# Side-chain swaps in a nanobody against a glyoxalase family protein

## The starting design

The starting design is a 121-residue nanobody modelled against the strands and nearby loops of a glyoxalase family protein from Verrucomicrobiota. Every structure and binding effect here is computed rather than measured.

Target sequence: MTQAIAPILDSIGQLEIRVGDLEEARAFYVDALGVEMDSSFGQTMMLRCGDLSIMVQESTTRPIGCPIYFRVDGRVHEVAEHLKANGIHFKSGPSCIVEEFMGKSSWLGFFEDPWGNPLGLMGDMPV

Starting nanobody: QVQLQESGGGLVQAGGSLRLSCAASRSTADPLVTNWYRQPPGMQRELVATIFFDGRIMYADSVKGRFTISRDRARNTVYLQMNSLKPEDTGVYYCNALYYYDEEGEIKEYWGQGTQVTVSS

Co-folded model of the target and the binder:
């Protein structure tokens, strides 16, 4: 029995972030952010975030990447304070963007890596 | 500056339907969130529906199943389809949106002027 394919593209296999220095990227993504590292080889570091792989590639050609938002439902304030203690500077927030709605509030914070790649922290908090 | 303009309000009999529109102008990006609030006569404004930039939708229990929020990105417009209207749905409905301005590192909040919805029994 053949089922229709809709949508055609339905899974992201891997993301890529281009950085200027792989050791500085390790200090930022692994040590400061606490993202799990899988492996490192040559000018590439492979991170794991849940089921998603993130390839960190050292490169002299670095277009600004797409924003990546890390979801931390139930832990937004704890994680934000932890990141700030590790030297992360939030450009904005975390701010409550939806107050007390159906038993929770929704929060969003914005920061960048050392090369200007946009990053975010997102999550709902119980009220 | 983003400008939000509501339309589609009016007088309707109980059980009827209305479709509210919130058109955003002078916007260069999608908002982080668009909300519909309503203010019943003599009462505090209350949140009734929310649509997030990632497509997640939330409704107040009082409107769930009767109201549907949707977005047309091509027209920079968010809609609130209101079905099975009741007299207690009467009020001024406000569109609200929050935008992130990356260069300034700021989240800015914008409100529309409101549109009156009156549901007669």
């Amino acid at each position: 029995m053949t089922q229709a394919i809709a949508p055609i593209l339905d899974s992201i296999g891997q993301l890529e972030i281009r950085v200027g220095d792989l050791e500085e990227a390790r200090a930022f993504y692994v040590d400061a952010l606490g993202v799990e590292m899988d492996s490192s080889f040559g000018q590439t570091m492979m991170l794991r975030c849940g089921d998603l792989s993130i390839m960190v590639q050292e490169s002299t050609t670095r277009p600004i990447g797409c924003p990546i938002y890390f979801r931390v439902d139930g832990r937004v304030h704890e994680v934000a304070e932890h990141l700030k203690a590790n030297g992360i500077h939030f450009k904005s927030g975390p701010s409550c963007i939806v107050e007390e709605f159906m038993g929770k509030s929704s929060w969003l914070g914005f920061f960048e890596d050392p090369w200007g790649n946009p990053l975010g922290l997102m999550g709902d908090m119980p009220v | 500056q983003v400008q939000l303009q509501e339309s589609g309000g009016g007088l309707v009999q109980a059980g009827g339907s209305l479709r509210l529109s919130c058109a955003a102008s002078r916007s260069t990006a999608d908002p982080l969130v668009t909300n519909w609030y309503r203010q019943p006569p003599g009462m505090q404004r209350e949140l009734v529906a929310t649509i997030f930039f990632d497509g997640r939708i939330m409704y107040a229990d009082s409107v769930k199943g009767r109201f549907t929020i949707s977005r047309d990105r091509a027209r920079n417009t968010v809609y609130l389809q209101m079905n099975s209207l009741k007299p207690e749905d009467t009020g001024v409905y406000y569109c609200n949106a929050l935008y992130y301005y990356d260069e300034e590192g700021e989240i800015k909040e914008y409100w529309g002027q409101g549109t009156q919805v009156t549901v007669s029994s």

Numbering runs sequentially along each chain, without an antibody scheme. In CDR1, L32 and V33 cover a hydrophobic patch formed by target I97, V98, L108 and F110. CDR2 adds aromatic packing through F52 and F53, while its D54 and R56 form salt bridges with target R71 and D124. CDR3 lies over target K91, S92, I97 and F110, and framework and CDR2 residues meet the target loop carrying F101 and M102.

Each candidate is made from and compared with the template, the best design so far.

## Candidate 1: F52W+Y100R

Binder F52 rests against target I97, V98 and S106, and binder Y100 against target S92 and F110. The candidate ranks far lower and is dropped. It has no reliable pose, so there are no new contacts to read. Tryptophan may crowd its site, or arginine may replace ring packing poorly, but the two effects cannot be separated.

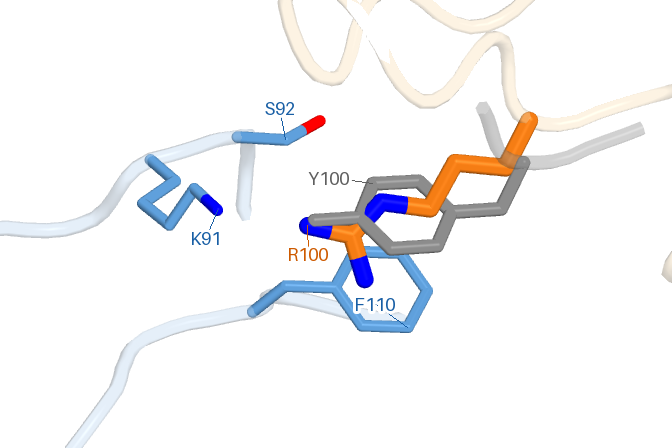
Y100R is shown near target K91, S92 and F110, with the old side chain gray, the new one orange and target residues blue. Throughout, dashed lines are the polar contacts of just the one model drawn; some don't hold up in repeat predictions, and the text doesn't count them.

## Candidate 2: L32F+I107V

Binder L32 sits among target I97, L108 and F110, and I107 in CDR3 also meets target F110. Together the swaps are expected to hurt badly, and the template stays. The model cannot place this nanobody with confidence. A ring may be too bulky at position 32, though the shorter side chain at 107 could contribute.

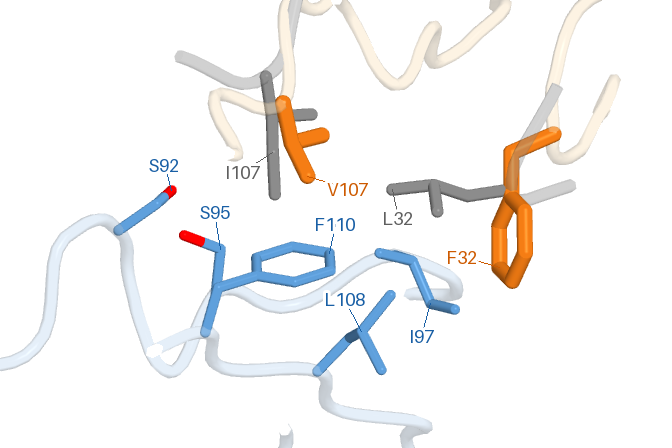
L32F+I107V is shown with target S92, I97, L108 and F110.

## Candidate 3: D102Y+I107P

In CDR3, D102 holds target K91 through a salt bridge and a backbone hydrogen bond, while lying near the like-charged target E112. Binder I107 touches target F110. This pair ranks far below the template and is set aside. No dependable pose emerges. Tyrosine removes the charge and proline restricts the backbone, either of which could unsettle the loop.

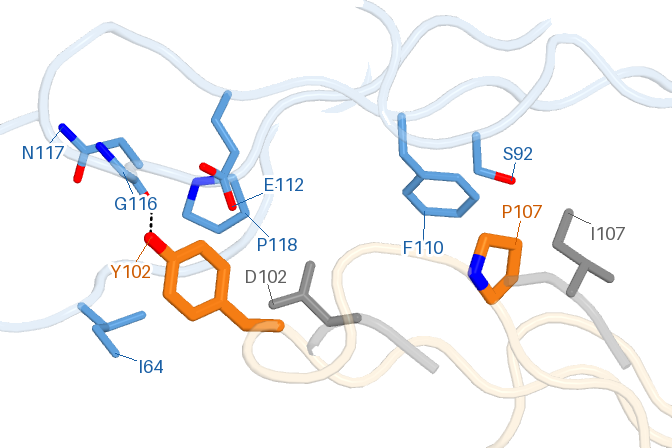
D102Y+I107P appears with target residues including S92, F110 and E112.

## Candidate 4: D30R+M58P

D30 in CDR1 has no steady contact with the target, while M58 in CDR2 lies against target F101 and M102. The candidate ranks higher, and both swaps enter the template.

Binder R30 now reaches target P67 and hydrogen bonds to target Y69, and binder P58 keeps the contact with target F101. Binder V33 loses target I97, and binder D61 loses target M102. Arginine's reach may add a useful contact, or proline may stiffen the end of CDR2, but neither swap is tested alone.

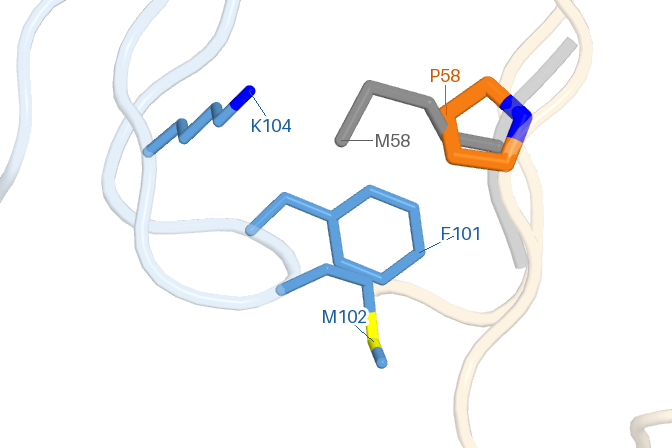
M58P is shown beside target F101, M102 and K104.

## Candidate 5: D102A

Binder D102 pairs with target K91 but also sits close to the acidic target E112. Alanine here is expected to hurt, so aspartate stays. The backbone hydrogen bond survives, while the salt bridge and the like-charge pairing both disappear. The attraction to target K91 apparently outweighs any repulsion from E112.

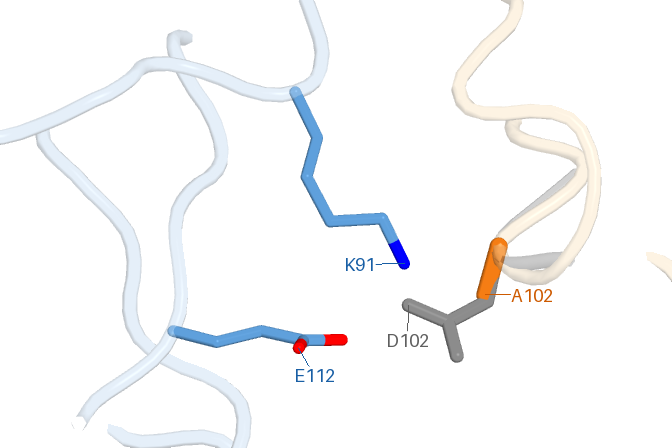
D102A is shown with target K91 and E112.

## Candidate 6: L32I+D102A

In this template, binder L32 touches target L108 and F110, and binder D102 bridges to target K91. The combination ranks lower and is not kept. Binder I32 retains only target L108, and A102 again keeps just its backbone bond. Branching nearer the backbone may fit the patch less well, but D102A alone already lowers the rank, so isoleucine's share is unclear.

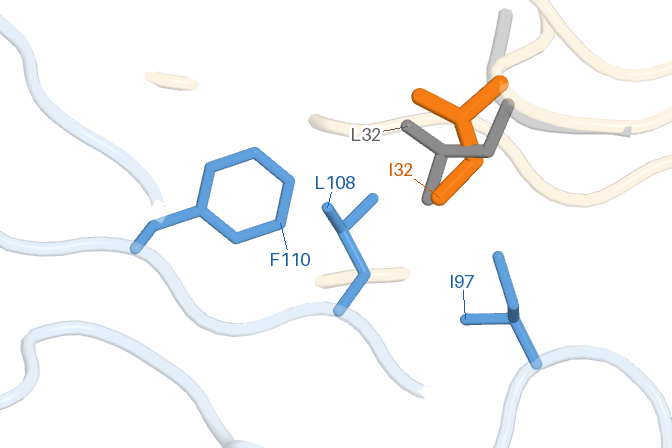
L32I appears against target I97, L108 and F110.

## Candidate 7: P58R+L98V

Binder P58 leans on target F101, and L98 in CDR3 on target I97. The result ranks below the template, which is unchanged.

Binder R58 still meets target F101 and adds a hydrogen bond to target S106 and a salt bridge to target D124. Binder V98 only grazes target I97, although binder V33 regains that residue. Thinner packing at 98 or the loss of proline may cost more than the polar contacts return, since charged groups must shed water to pair.

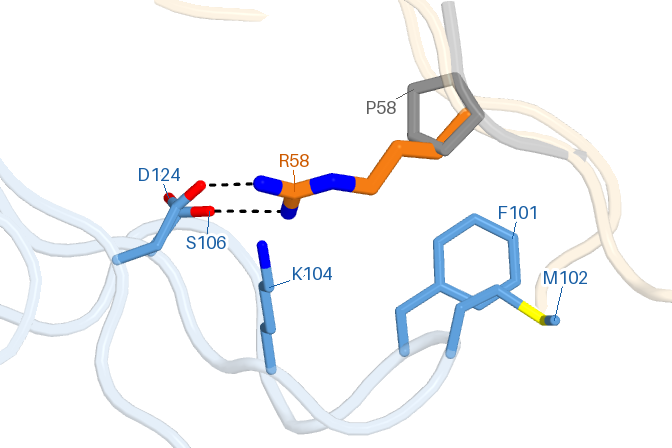
P58R is shown with target F101, M102, S106 and D124.

## Candidate 8: F52L+I107V

Binder F52 spans target I97, V98 and S106, and binder I107 contacts target F110. These swaps are expected to help, and both are carried forward.

Binder L52 settles on target V98, while V107 brushes target S92 and F110. Elsewhere, binder V33 picks up target I97 and binder F53 picks up target L108. Smaller side chains may let their neighbours seat better, though the credit cannot be divided. Because I107V is tolerated here, L32F becomes the likelier cause of the drop in candidate 2.

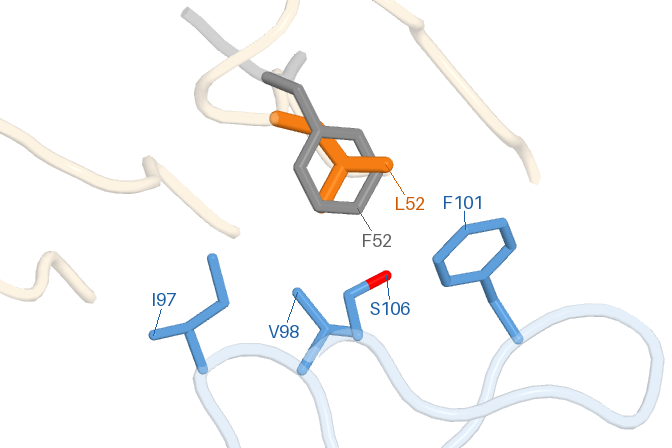
F52L is shown among target I97, V98, F101 and S106.

## Candidate 9: L98M+V107A

Binder L98 rests on target I97, and binder V107 makes light contact with target S92 and F110. The candidate ranks much lower and is discarded. Its pose is too uncertain for contacts to explain the result. Flexible methionine may replace leucine poorly, or alanine may trim position 107 too far.

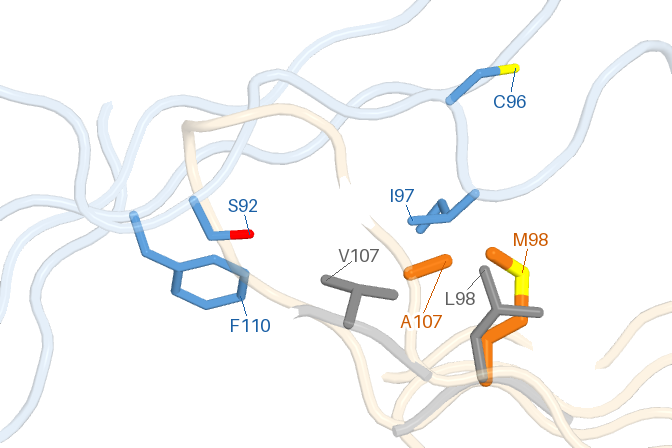
L98M+V107A is laid onto the template's pose, near target S92, C96, I97 and F110.

## Candidate 10: T50V

T50 in CDR2 now only skims target V98. With valine the design ranks higher and becomes the template. Binder V50 lightly touches target V98 and F101, and binder D54 loses its contact with target M122. These small shifts explain little. Valine keeps threonine's shape but trades a hydroxyl for a methyl, which probably suits the nonpolar surroundings.

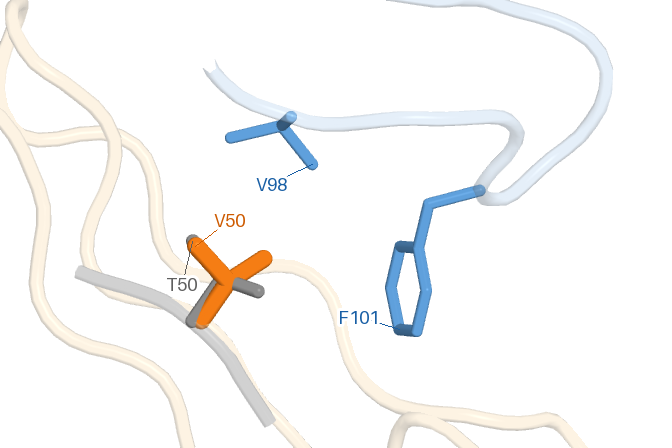
T50V appears next to target V98 and F101.

## Candidate 11: N35H

N35, at the end of CDR1, has marginal contact with target V98. The ranking is essentially level, and the template keeps asparagine. Histidine reaches toward target I97 as well as V98, but both contacts are faint, probably too faint to matter.

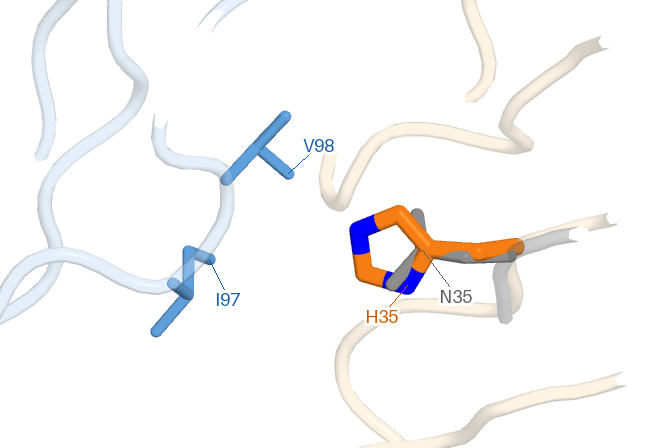
N35H is shown near target I97 and V98.

## Candidate 12: V33F+D102Q

Binder V33 covers target I97 and V98, and binder D102 pairs with target K91. The pair is expected to hurt considerably and is left behind.

F33 touches the same target residues as valine did. Q102 keeps the backbone bond without the salt bridge, and binder G105 loses its backbone hydrogen bond to target S92. The missing charge fits the D102A result, while bulk at 33 may add to the cost.

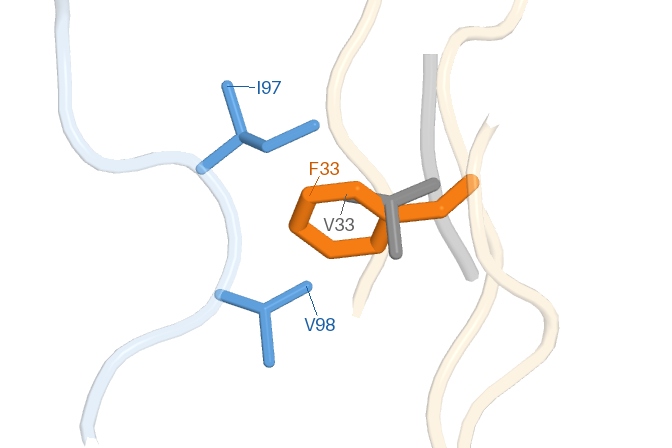
V33F is shown against target I97 and V98.

## Candidate 13: V50T+P58Y

Binder V50 brushes target V98 and F101, and binder P58 now contacts both target F101 and M102. This candidate ranks far lower, so the template stands. No trustworthy pose is found. V50T undoes a favorable swap, and tyrosine may also be too large beside the target loop or lack proline's rigidity.

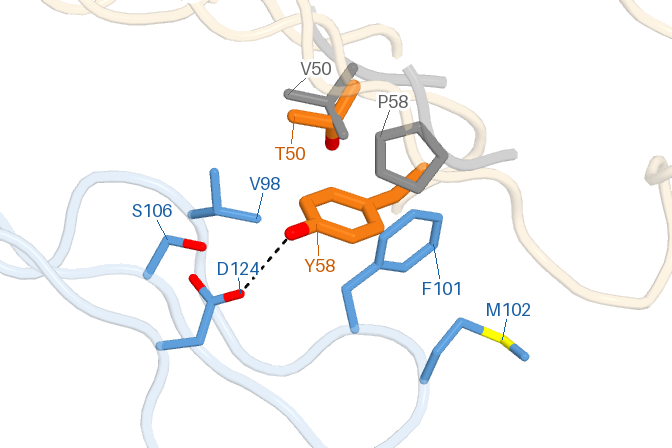
V50T+P58Y appears with target V98, F101, M102, S106 and D124.

## Candidate 14: L52N+F53V

Binder L52 lies on target V98, and binder F53 on target Y69 and L108. The swaps are expected to hurt, and neither is kept.

Binder N52 hydrogen bonds to target S106, V53 shifts to target I97, and binder V50 sits more closely on target V98. These gains apparently do not repay the lost leucine and ring packing on a largely hydrophobic surface.

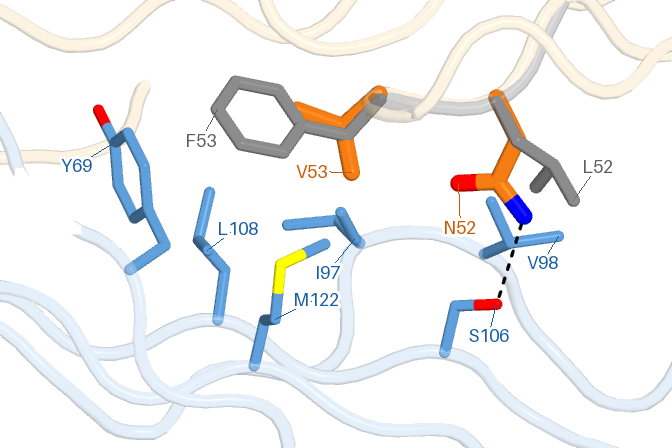
L52N+F53V is shown with target Y69, I97, V98, S106 and L108.

## Candidate 15: R30W+Y100T

Binder R30 hydrogen bonds to target Y69, while binder Y100 lies across target S92 and F110. The design ranks far beneath the template and is dropped.

W30 finds no steady partner, and T100 scarcely reaches target F110. Binder D102 loses both its bonds to target K91, although binder D54 regains target M122. Tyrosine may help position CDR3, which would fit candidate 1, but neither candidate changes it alone.

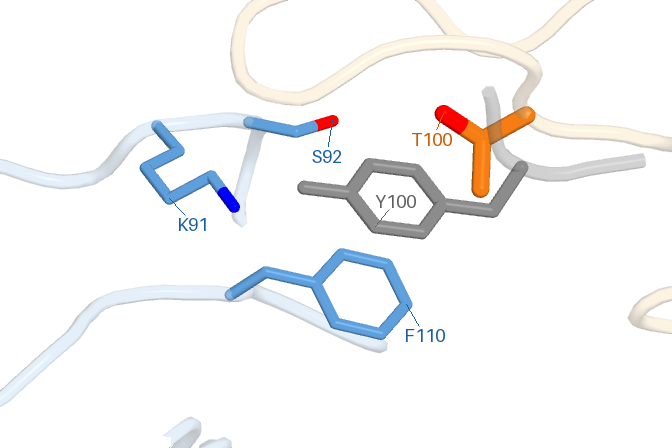
Y100T is shown beside target K91, S92 and F110.

## Candidate 16: Y59I+G105Q

Y59 in CDR2 just reaches target M102, and G105 in CDR3 makes a backbone hydrogen bond to target S92. The combination is expected to hurt greatly, leaving the template as it is.

Binder I59 grazes target F101 and M102, and Q105 trades the backbone bond for contact with target K91. Binder D102 loses its own backbone bond to that lysine, and binder L32 loses target F110, while binder D54 gains target M122. Glycine may permit a loop shape that glutamine cannot, though Y59I could share the blame.

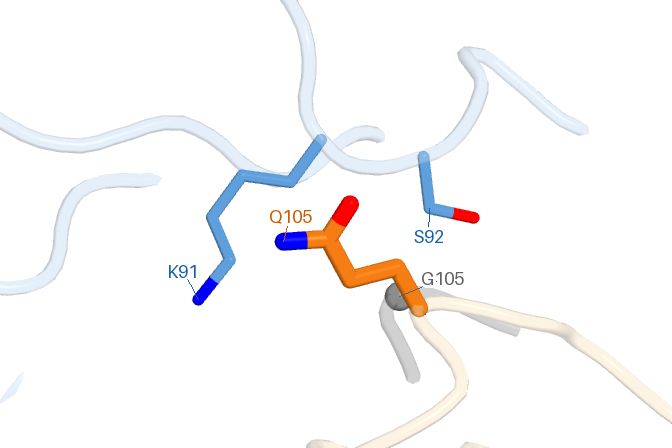
G105Q appears with target K91 and S92.

## The final design

The best design is candidate 10, which carries D30R+T50V+F52L+M58P+I107V. It ranks far higher than the starting design, and its interface is predicted with confidence.

Final nanobody: QVQLQESGGGLVQAGGSLRLSCAASRSTARPLVTNWYRQPPGMQRELVAVILFDGRIPYADSVKGRFTISRDRARNTVYLQMNSLKPEDTGVYYCNALYYYDEEGEVKEYWGQGTQVTVSS

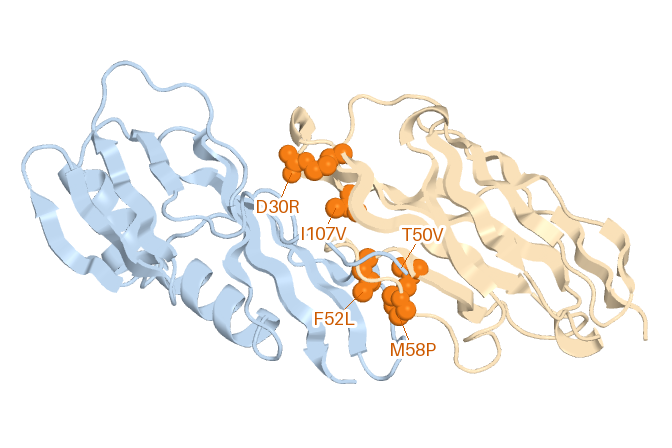
The final complex is shown with the target pale blue, the binder pale orange and the side chains that differ from the start as orange spheres.

## What this target wants

The predictions favor moderate-sized aliphatic side chains at binder positions 32, 33, 50, 52 and 98, over target I97, V98, L108 and F110. Valine in place of threonine at 50 is the only gain traced to a single swap. Aromatic rings remain at binder 53, against target Y69 and L108, and at binder 100, against target S92 and F110. Binder P58 and V107 belong to favored pairs, though their separate effects are unknown.

Around this core, the predictions favor an acid at binder 102 facing target K91. The best design also links binder R30 to target Y69 and the backbone of binder G105 to target S92. Its salt bridges from D54 and R56 to target R71 and D124 persist but are untested.

The clearest thing to avoid is removing the charge at binder 102. Paired swaps also argue, less firmly, against large rings at binder 30, 32, 33, 52 and 58, against shrinking 53 or 100, and against replacing L98 or G105. New polar contacts are not predicted to help in the candidates that also give up core packing.